The target is an FHA domain-containing protein from Actinomycetes, and the sequence shown may be just one domain of it.

Target sequence: MKSPFDAQPSVTVAGGAAIGRNPASVGGRTPVVIASPGRLLSRTHVLVDVDENGRILVTDADSANGVELDMTPPVQLTPGVPCVIAPGTTLVLGDVRCTIRLV

The site is mostly loops. A stretch from target V75 to A86 offers nonpolar side chains and backbone hydrogen-bonding groups, and the site also takes in target V26, L47, M71 and the charged R29, R55 and D62.

The binder is an antibody Fv. HC and LC mark its heavy- and light-chain residues, numbered sequentially along each chain.

Starting design: VH: EVQLVESGGGVVQPGGSLRLSCAASGFTFSSSVMHWVRQAPGKGLEWVSVISGSGGYTYYADSVKGRFSISRDDSKNSLYLQMNSLRTEDTALYYCAKLRPPGPDEIGKNNPGLDVWGQGTTVTVSS VL: QSVLTQPPSASGTPGQRVTISCSGSSSNIGSYNVNWYQQLPGTAPKLLIYSNNNRPSGVPDRFSGSKSGTSASLAISGLQSEDEADYYCAAPDKKTPLVFGGGTKLTVL

Co-folded model of the target and the binder:
Amino acid sequence: MKSPFDAQPSVTVAGGAAIGRNPASVGGRTPVVIASPGRLLSRTHVLVDVDENGRILVTDADSANGVELDMTPPVQLTPGVPCVIAPGTTLVLGDVRCTIRLV
Amino acid sequence: EVQLVESGGGVVQPGGSLRLSCAASGFTFSSSVMHWVRQAPGKGLEWVSVISGSGGYTYYADSVKGRFSISRDDSKNSLYLQMNSLRTEDTALYYCAKLRPPGPDEIGKNNPGLDVWGQGTTVTVSS
Amino acid sequence: QSVLTQPPSASGTPGQRVTISCSGSSSNIGSYNVNWYQQLPGTAPKLLIYSNNNRPSGVPDRFSGSKSGTSASLAISGLQSEDEADYYCAAPDKKTPLVFGGGTKLTVL
């Protein structure tokens, strides 16, 4: 049984985010640090942005293990190329899973 | 009309430098992913470099890493390629190209392709 | 040679169906979608197929793409003389954001 406070960390940011083990602030985006027990998450792994039409864009930031959308069938992102996702889509980032929502 | 126009090509000696420019019009440049692609005379296409819409991601072919630098100036709708330490094998027609933006119903489309290309600018590196 | 392997040439007569293959590996075509470009003589490349099997507006439906495993194929049905061009497959790779095949010169006899 896990504590509610330990089991479901979430981070809310205004604007864009750069997600990884130790991400730099890329293009004015907010760094979002996520623990990667297996260390399969890159330092800066994925960029998340929202465009002027409210669409969520994710970009693989040249990660070592890639970015996969948890869909049926799974979709592997093209490095450096923004991909539109639906709110609530889960990203597979090496040994870490991250769900993206609009709030 | 969507248009890309390259300029800045020329003839240089090995070890020289050139700066290529690509003027964009007819689309929202600041959100567009941009590429440089080159083609040596009589040869195939070779990818050179990419820059993301916000400029936060850049990447280079191994053949040009450390010598070429891609940049953009969104206020001028312009893409640049700074080429240093030029070699004879850099001789080519250099194209700029833009990545096709995803359409409204293209959730999960992850390789939309380069849909607009310029006509290229020629770089010749020779003694 | 090229990371993506294409035959250097292909040919057909008007009305025929021809295919152009593109062979890669698990690090590129096996992991990522494939685009195709047409380059008419003396012109810039044109996007012909994106994301394996989608046609941009203005590309005739006689052009089609497919992907299986680590290989991709461009098919041209109802071959026409204006289809004489160079054709390139392209895909991301785990090491490089974009790689092109070596190109196939299609001759219409």

All structures and outcomes here are computed predictions, not laboratory measurements. Each trial is compared with the working design, the best one so far. At first this is the starting design, which has no reliably predicted position on the target.

## Trial 1

Q: Is HC N110D predicted to weaken binding?

A: Yes, it is. The replacement turns a neutral amide in CDR-H3 into a negatively charged group of similar size. Neither version is placed reliably on the target, so contacts cannot explain the loss.

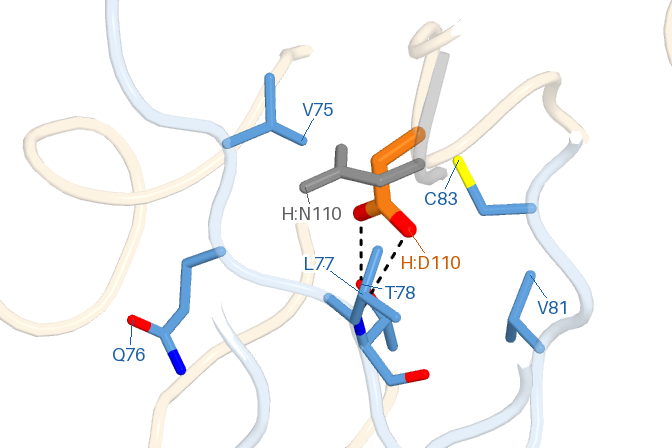
HC N110D, with the old side chain gray, the new one orange, and target V75, Q76, L77, T78, V81 and C83 blue. Each close-up shows one of several predicted models, with close polar atoms joined by dashes; a bond that most other predictions lack is treated as absent in the text.

## Trial 2

Q: How would you characterise the outcome of HC G103D?

A: Impaired predicted binding. Aspartate adds charge and restricts the backbone freedom that glycine gives CDR-H3. Either might matter, but the binding geometry remains uncertain.

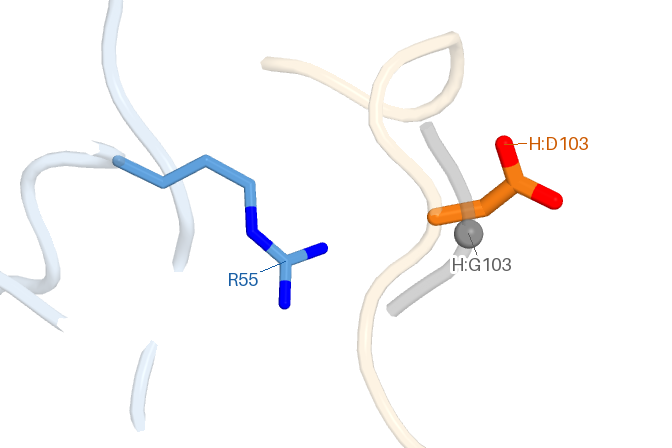
HC G103D with target R55.

## Trial 3

Q: Could you tell me whether HC P104D tends to improve or spoil binding?

A: It tends to spoil it, in the prediction. Removing the proline ring may loosen CDR-H3, though there are no dependable contacts to compare.

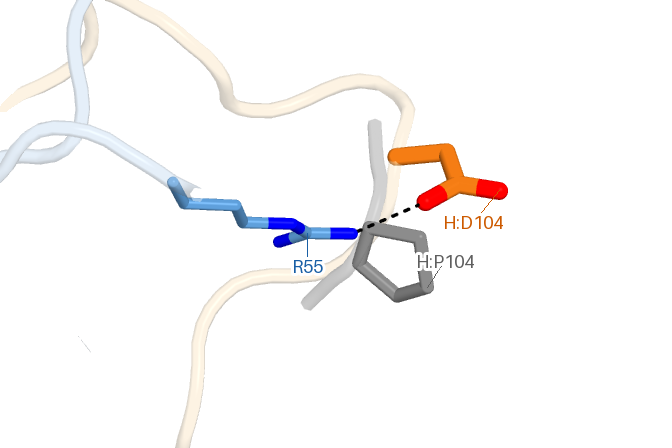
HC P104D with target R55.

## Trial 4

Q: Does HC L99A/G108P/N110I make this a better binder?

A: No, it is predicted to be a worse one. These CDR-H3 replacements shorten a nonpolar side chain, stiffen the backbone and remove an amide. Their effects cannot be separated, and the binder still lacks a settled position.

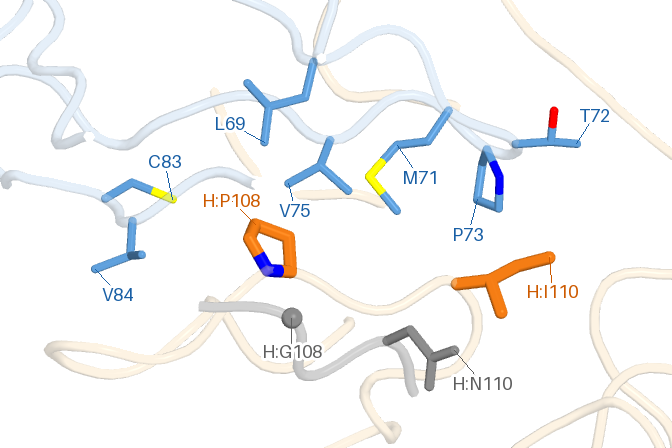
HC G108P/N110I, with the old binder laid onto the new pose, and target L69, M71, T72, P73, V75, C83 and V84.

## Trial 5

Q: Is HC G55F predicted to weaken binding?

A: No, it greatly strengthens predicted binding. The binder now takes a well-defined position, with the new CDR-H2 ring against target V26. Glycine has no side chain to offer, so phenylalanine plausibly supplies a missing hydrophobic anchor. This becomes the working design.

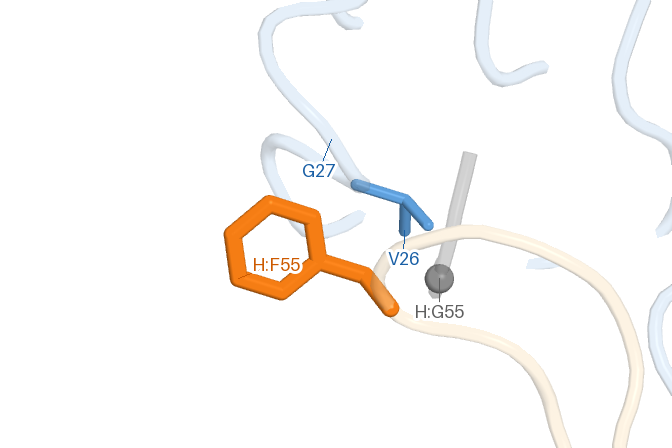
HC G55F with target V26 and G27.

## Trial 6

Q: How would you characterise the outcome of HC Y57F?

A: Greatly impaired predicted binding. The CDR-H2 tyrosine has no persistent target contact, whereas phenylalanine, lacking the hydroxyl, rests against target V26, L47 and A61. HC Y59 also gains contact with target G80. However, HC P112 leaves target V81, and LC K95 loses its salt bridge to target D62 and its hydrogen bond to the target S63 backbone. The new packing seems to come at the expense of the wider interface.

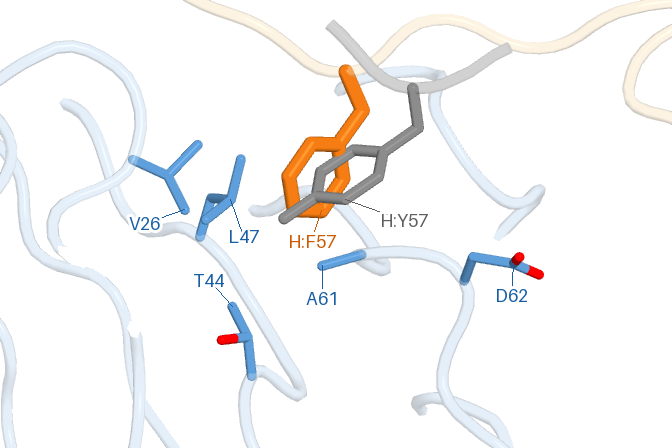
HC Y57F with target V26, T44, L47, A61 and D62.

## Trial 7

Q: Does HC F55V/L99Q/I107G tend to improve or spoil binding?

A: It is predicted to spoil it badly. In the working design, HC F55, L99 and I107 lie against target V26, V81 and I85, respectively. With these side chains made smaller, polar or absent, the binder can no longer be placed reliably. Lost hydrophobic packing is a likely cause, but no single replacement can be blamed.

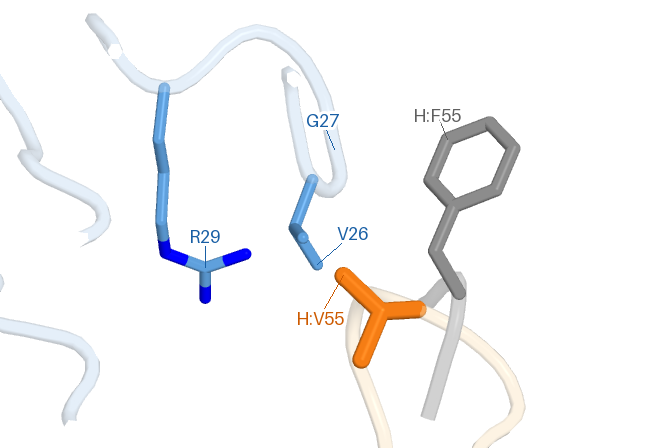
HC F55V, with the variant laid onto the earlier design's pose, and target V26, G27 and R29.

## Trial 8

Q: Does HC P104W make this a better binder?

A: No, a far worse one in the prediction. The proline only grazes target R55, yet tryptophan leaves the whole placement uncertain. Since aspartate also fares poorly here, proline may matter mainly for the shape of CDR-H3.

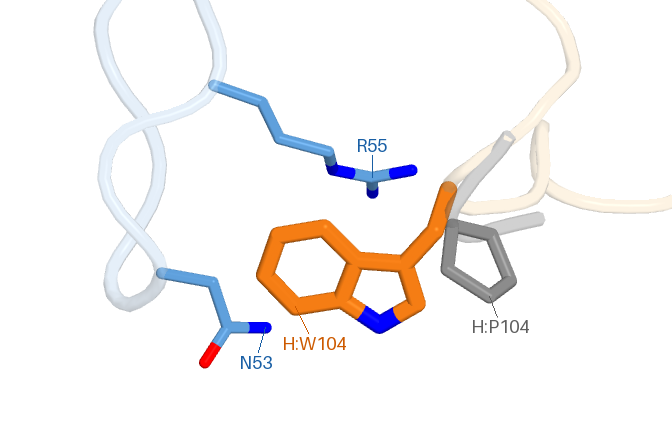
HC P104W with target N53 and R55.

## Trial 9

Q: Is HC L99E predicted to weaken binding?

A: Yes, severely. This CDR-H3 leucine sits against target V81, and with glutamate no dependable binding geometry remains. Burying a charge against valine would cost it its surrounding water without supplying a partner, which may explain the loss.

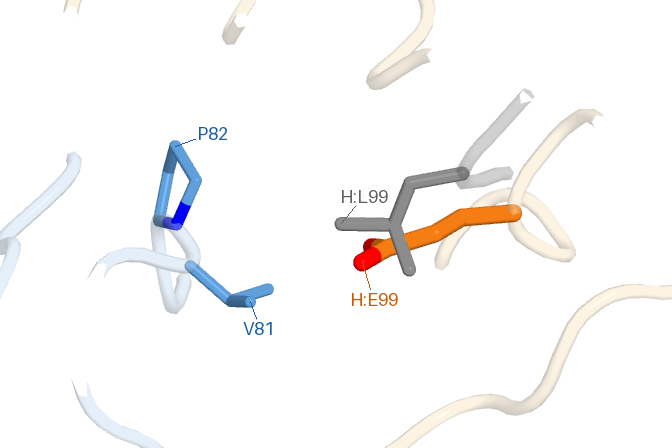
HC L99E with target V81 and P82.

## Trial 10

Q: How would you characterise the outcome of HC E106I?

A: Greatly impaired predicted binding. The CDR-H3 glutamate only brushes target V84, but with isoleucine the binder loses its defined position. So faint a contact does not explain the result. Perhaps the loop needs a polar residue here.

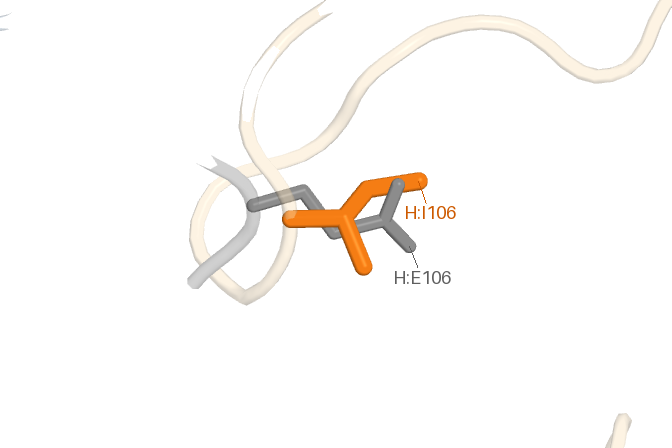
HC E106I, with the variant laid onto the earlier design's pose and no target residue close enough to draw.

## Trial 11

Q: Could you tell me whether HC P112W tends to improve or spoil binding?

A: It spoils predicted binding badly. The CDR-H3 proline rests on target V81, while tryptophan finds no lasting partner. HC N110 loses its packing against target V75 and trades its backbone hydrogen bond to target T78 for a side-chain one. The salt bridge from LC K95 to target D62 also goes. Despite new contacts from HC V33 to target P82 and HC Y57 to target L47, the bulky ring appears to disturb the fit.

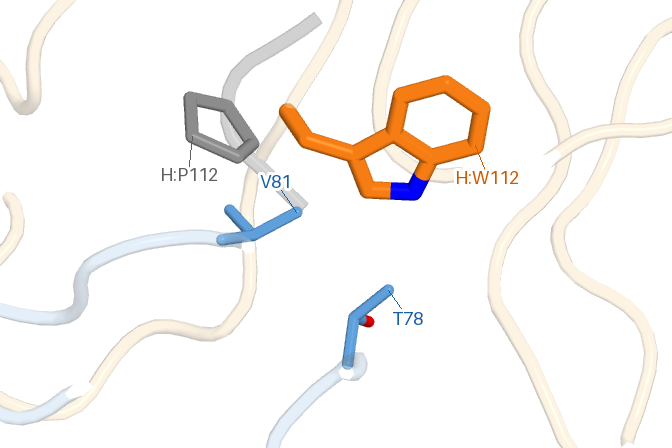
HC P112W with target T78 and V81.

## Trial 12

Q: Does HC K109D make this a better binder?

A: Yes, it is predicted to. Both lysine and aspartate only skim target C83, so the contacts do not explain the gain. Reversing the charge might suit the CDR-H3 conformation or the longer-range electrostatics. HC K109D joins HC G55F in the working design.

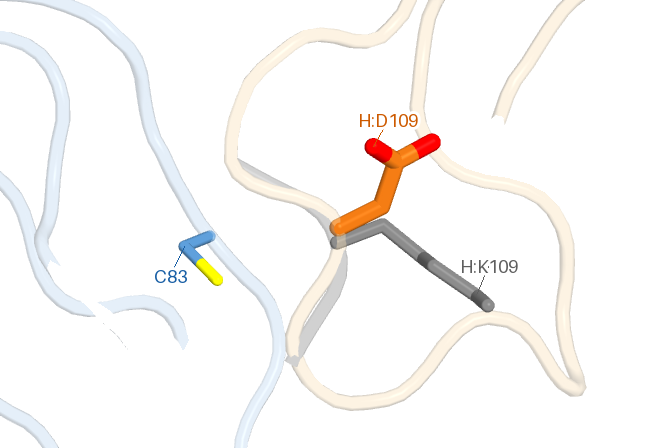
HC K109D with target C83.

## Trial 13

Q: Is HC S52T/G103Y/P104W predicted to weaken binding?

A: Yes, greatly. In CDR-H2, HC T52 keeps serine's contact with target G80. In CDR-H3, HC W104 grazes target R55 as proline does, but HC Y103 loses glycine's backbone hydrogen bond to that arginine, and HC P102 leaves target V84. Two large rings may distort the loop. HC P104W is already harmful alone in trial 8, though each replacement's share here is unknown.

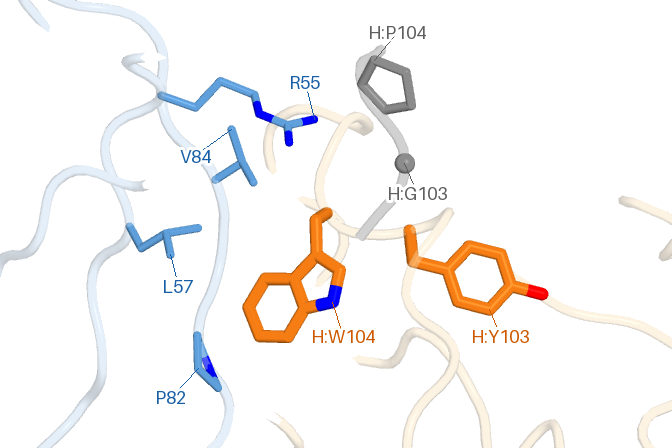
HC G103Y/P104W with target R55, L57, P82 and V84.

## Trial 14

Q: How would you characterise the outcome of HC Y59R?

A: Essentially unchanged predicted binding. This CDR-H2 position exchanges packing against target D62 and P79 for a salt bridge to target D62. HC Y57 shifts from target A61 to P79 and G80, and HC S52 leaves target G80. Gains and losses seem to cancel, and the replacement is not kept.

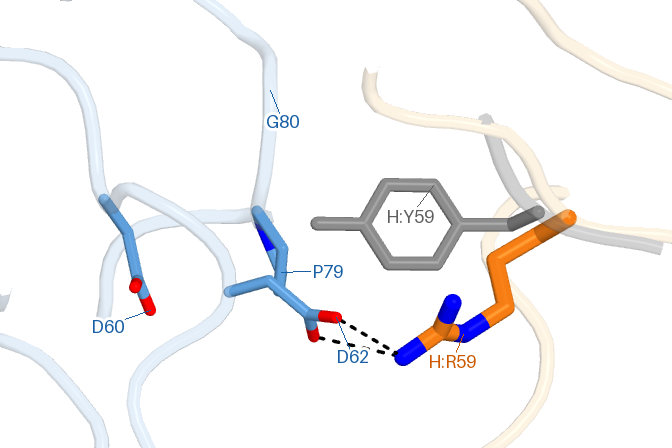
HC Y59R with target D60, D62, P79 and G80.

## Trial 15

Q: Does HC Y57F/Y59R/P101I tend to improve or spoil binding?

A: It tends to improve it, in the prediction. Where HC Y57 meets target A61, phenylalanine lies against target D62, P79 and G80. HC R59 gives up tyrosine's contact with target P79, but stays against target D62 and adds a salt bridge to it. In CDR-H3, HC I101 lightly touches target R55, where proline has no regular contact.

Elsewhere, HC V33 reaches target P82 and HC I107 reaches target M71, while HC S52 leaves target G80 and HC G103 loses its backbone hydrogen bond to target R55. HC Y57F alone harms an earlier design and HC Y59R alone is neutral, so they may cooperate, with the ring taking over target P79 as arginine pairs with the acid. HC P101I could also contribute. All three enter the working design.

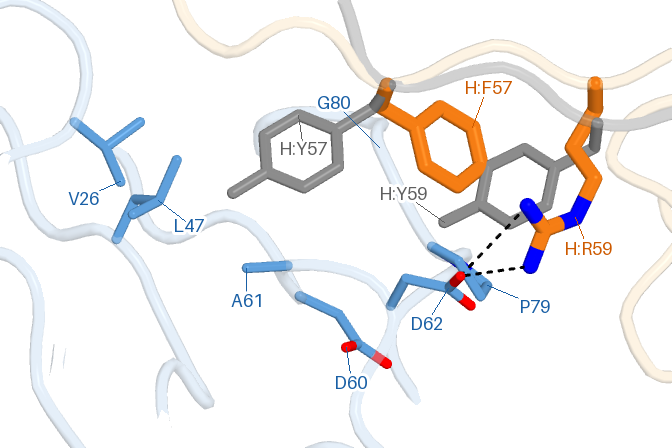
HC Y57F/Y59R with target V26, L47, D60, A61, D62, P79 and G80.

## Trial 16

Q: Does HC I107S make this a better binder?

A: No, it is expected to be a worse one. The CDR-H3 isoleucine spans target M71, V84, I85 and A86, whereas serine reaches only target I85. A small polar side chain probably leaves too much of this hydrophobic patch uncovered.

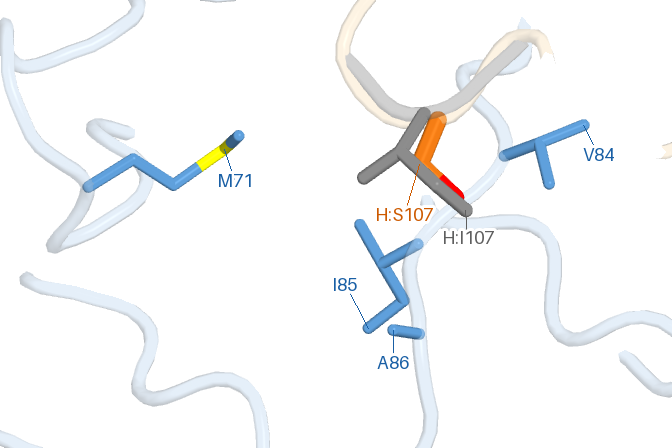
HC I107S with target M71, V84, I85 and A86.

## Trial 17

Q: Is HC S54D predicted to weaken binding?

A: No, predicted binding looks about the same. The CDR-H2 hydrogen bond to target R29 becomes a salt bridge, while HC V33 loses contact with target P82. That loss, or the cost of drawing charges out of water, may offset the new attraction. The working design keeps serine.

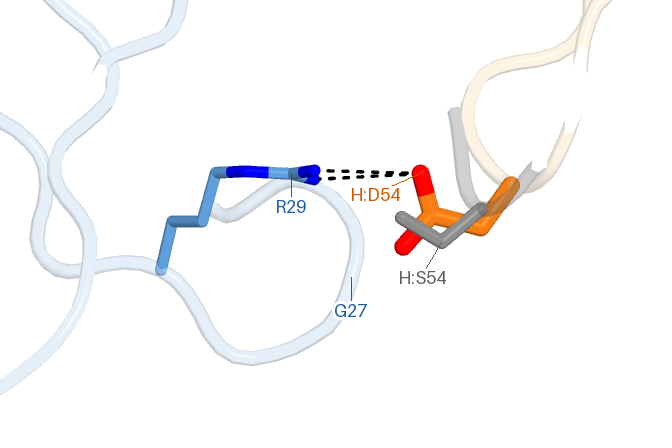
HC S54D with target G27 and R29.

## The final design

The best design comes from trial 15 and carries HC G55F/Y57F/Y59R/P101I/K109D. It is predicted to bind far better than the start, with a confidently modelled interface.

Final design: VH: EVQLVESGGGVVQPGGSLRLSCAASGFTFSSSVMHWVRQAPGKGLEWVSVISGSFGFTRYADSVKGRFSISRDDSKNSLYLQMNSLRTEDTALYYCAKLRIPGPDEIGDNNPGLDVWGQGTTVTVSS VL: QSVLTQPPSASGTPGQRVTISCSGSSSNIGSYNVNWYQQLPGTAPKLLIYSNNNRPSGVPDRFSGSKSGTSASLAISGLQSEDEADYYCAAPDKKTPLVFGGGTKLTVL

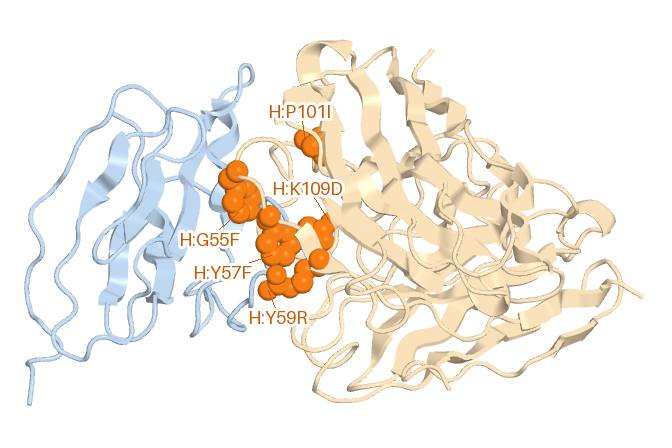
The whole final complex, with the target pale blue, the binder pale orange, and side chains that differ from the start as orange spheres.

## What this target wants

The predictions favor hydrophobic contacts from two heavy-chain loops. In CDR-H2, the aromatic HC F55 brings the clearest gain and ends up against target V26, L47, T59, A61 and G80. HC F57 covers target P79 and G80 while the positive HC R59 pairs with target D62, an arrangement that helps when introduced together with HC I101. In CDR-H3, nonpolar HC L99 and compact HC P112 suit target V81, and the branched HC I107 suits the patch around target M71 and I85.

Polar contacts complete the modelled interface. HC S54 hydrogen-bonds to target R29, where aspartate serves about equally well. Hydrogen bonds involving backbone groups link HC P102 to target R55, HC G108 to target V84, HC N110 to target Q76 and T78, and LC K95 to target S63. LC Y32 and P92 add packing around target T78.

The predictions also favor HC P104, E106 and D109, despite their limited contact with the target. They argue against tryptophan at HC 104 or 112, a negative charge at HC 99, and a small polar residue at HC 107. They also caution against judging a replacement by its own new contacts, since it can displace others across the interface.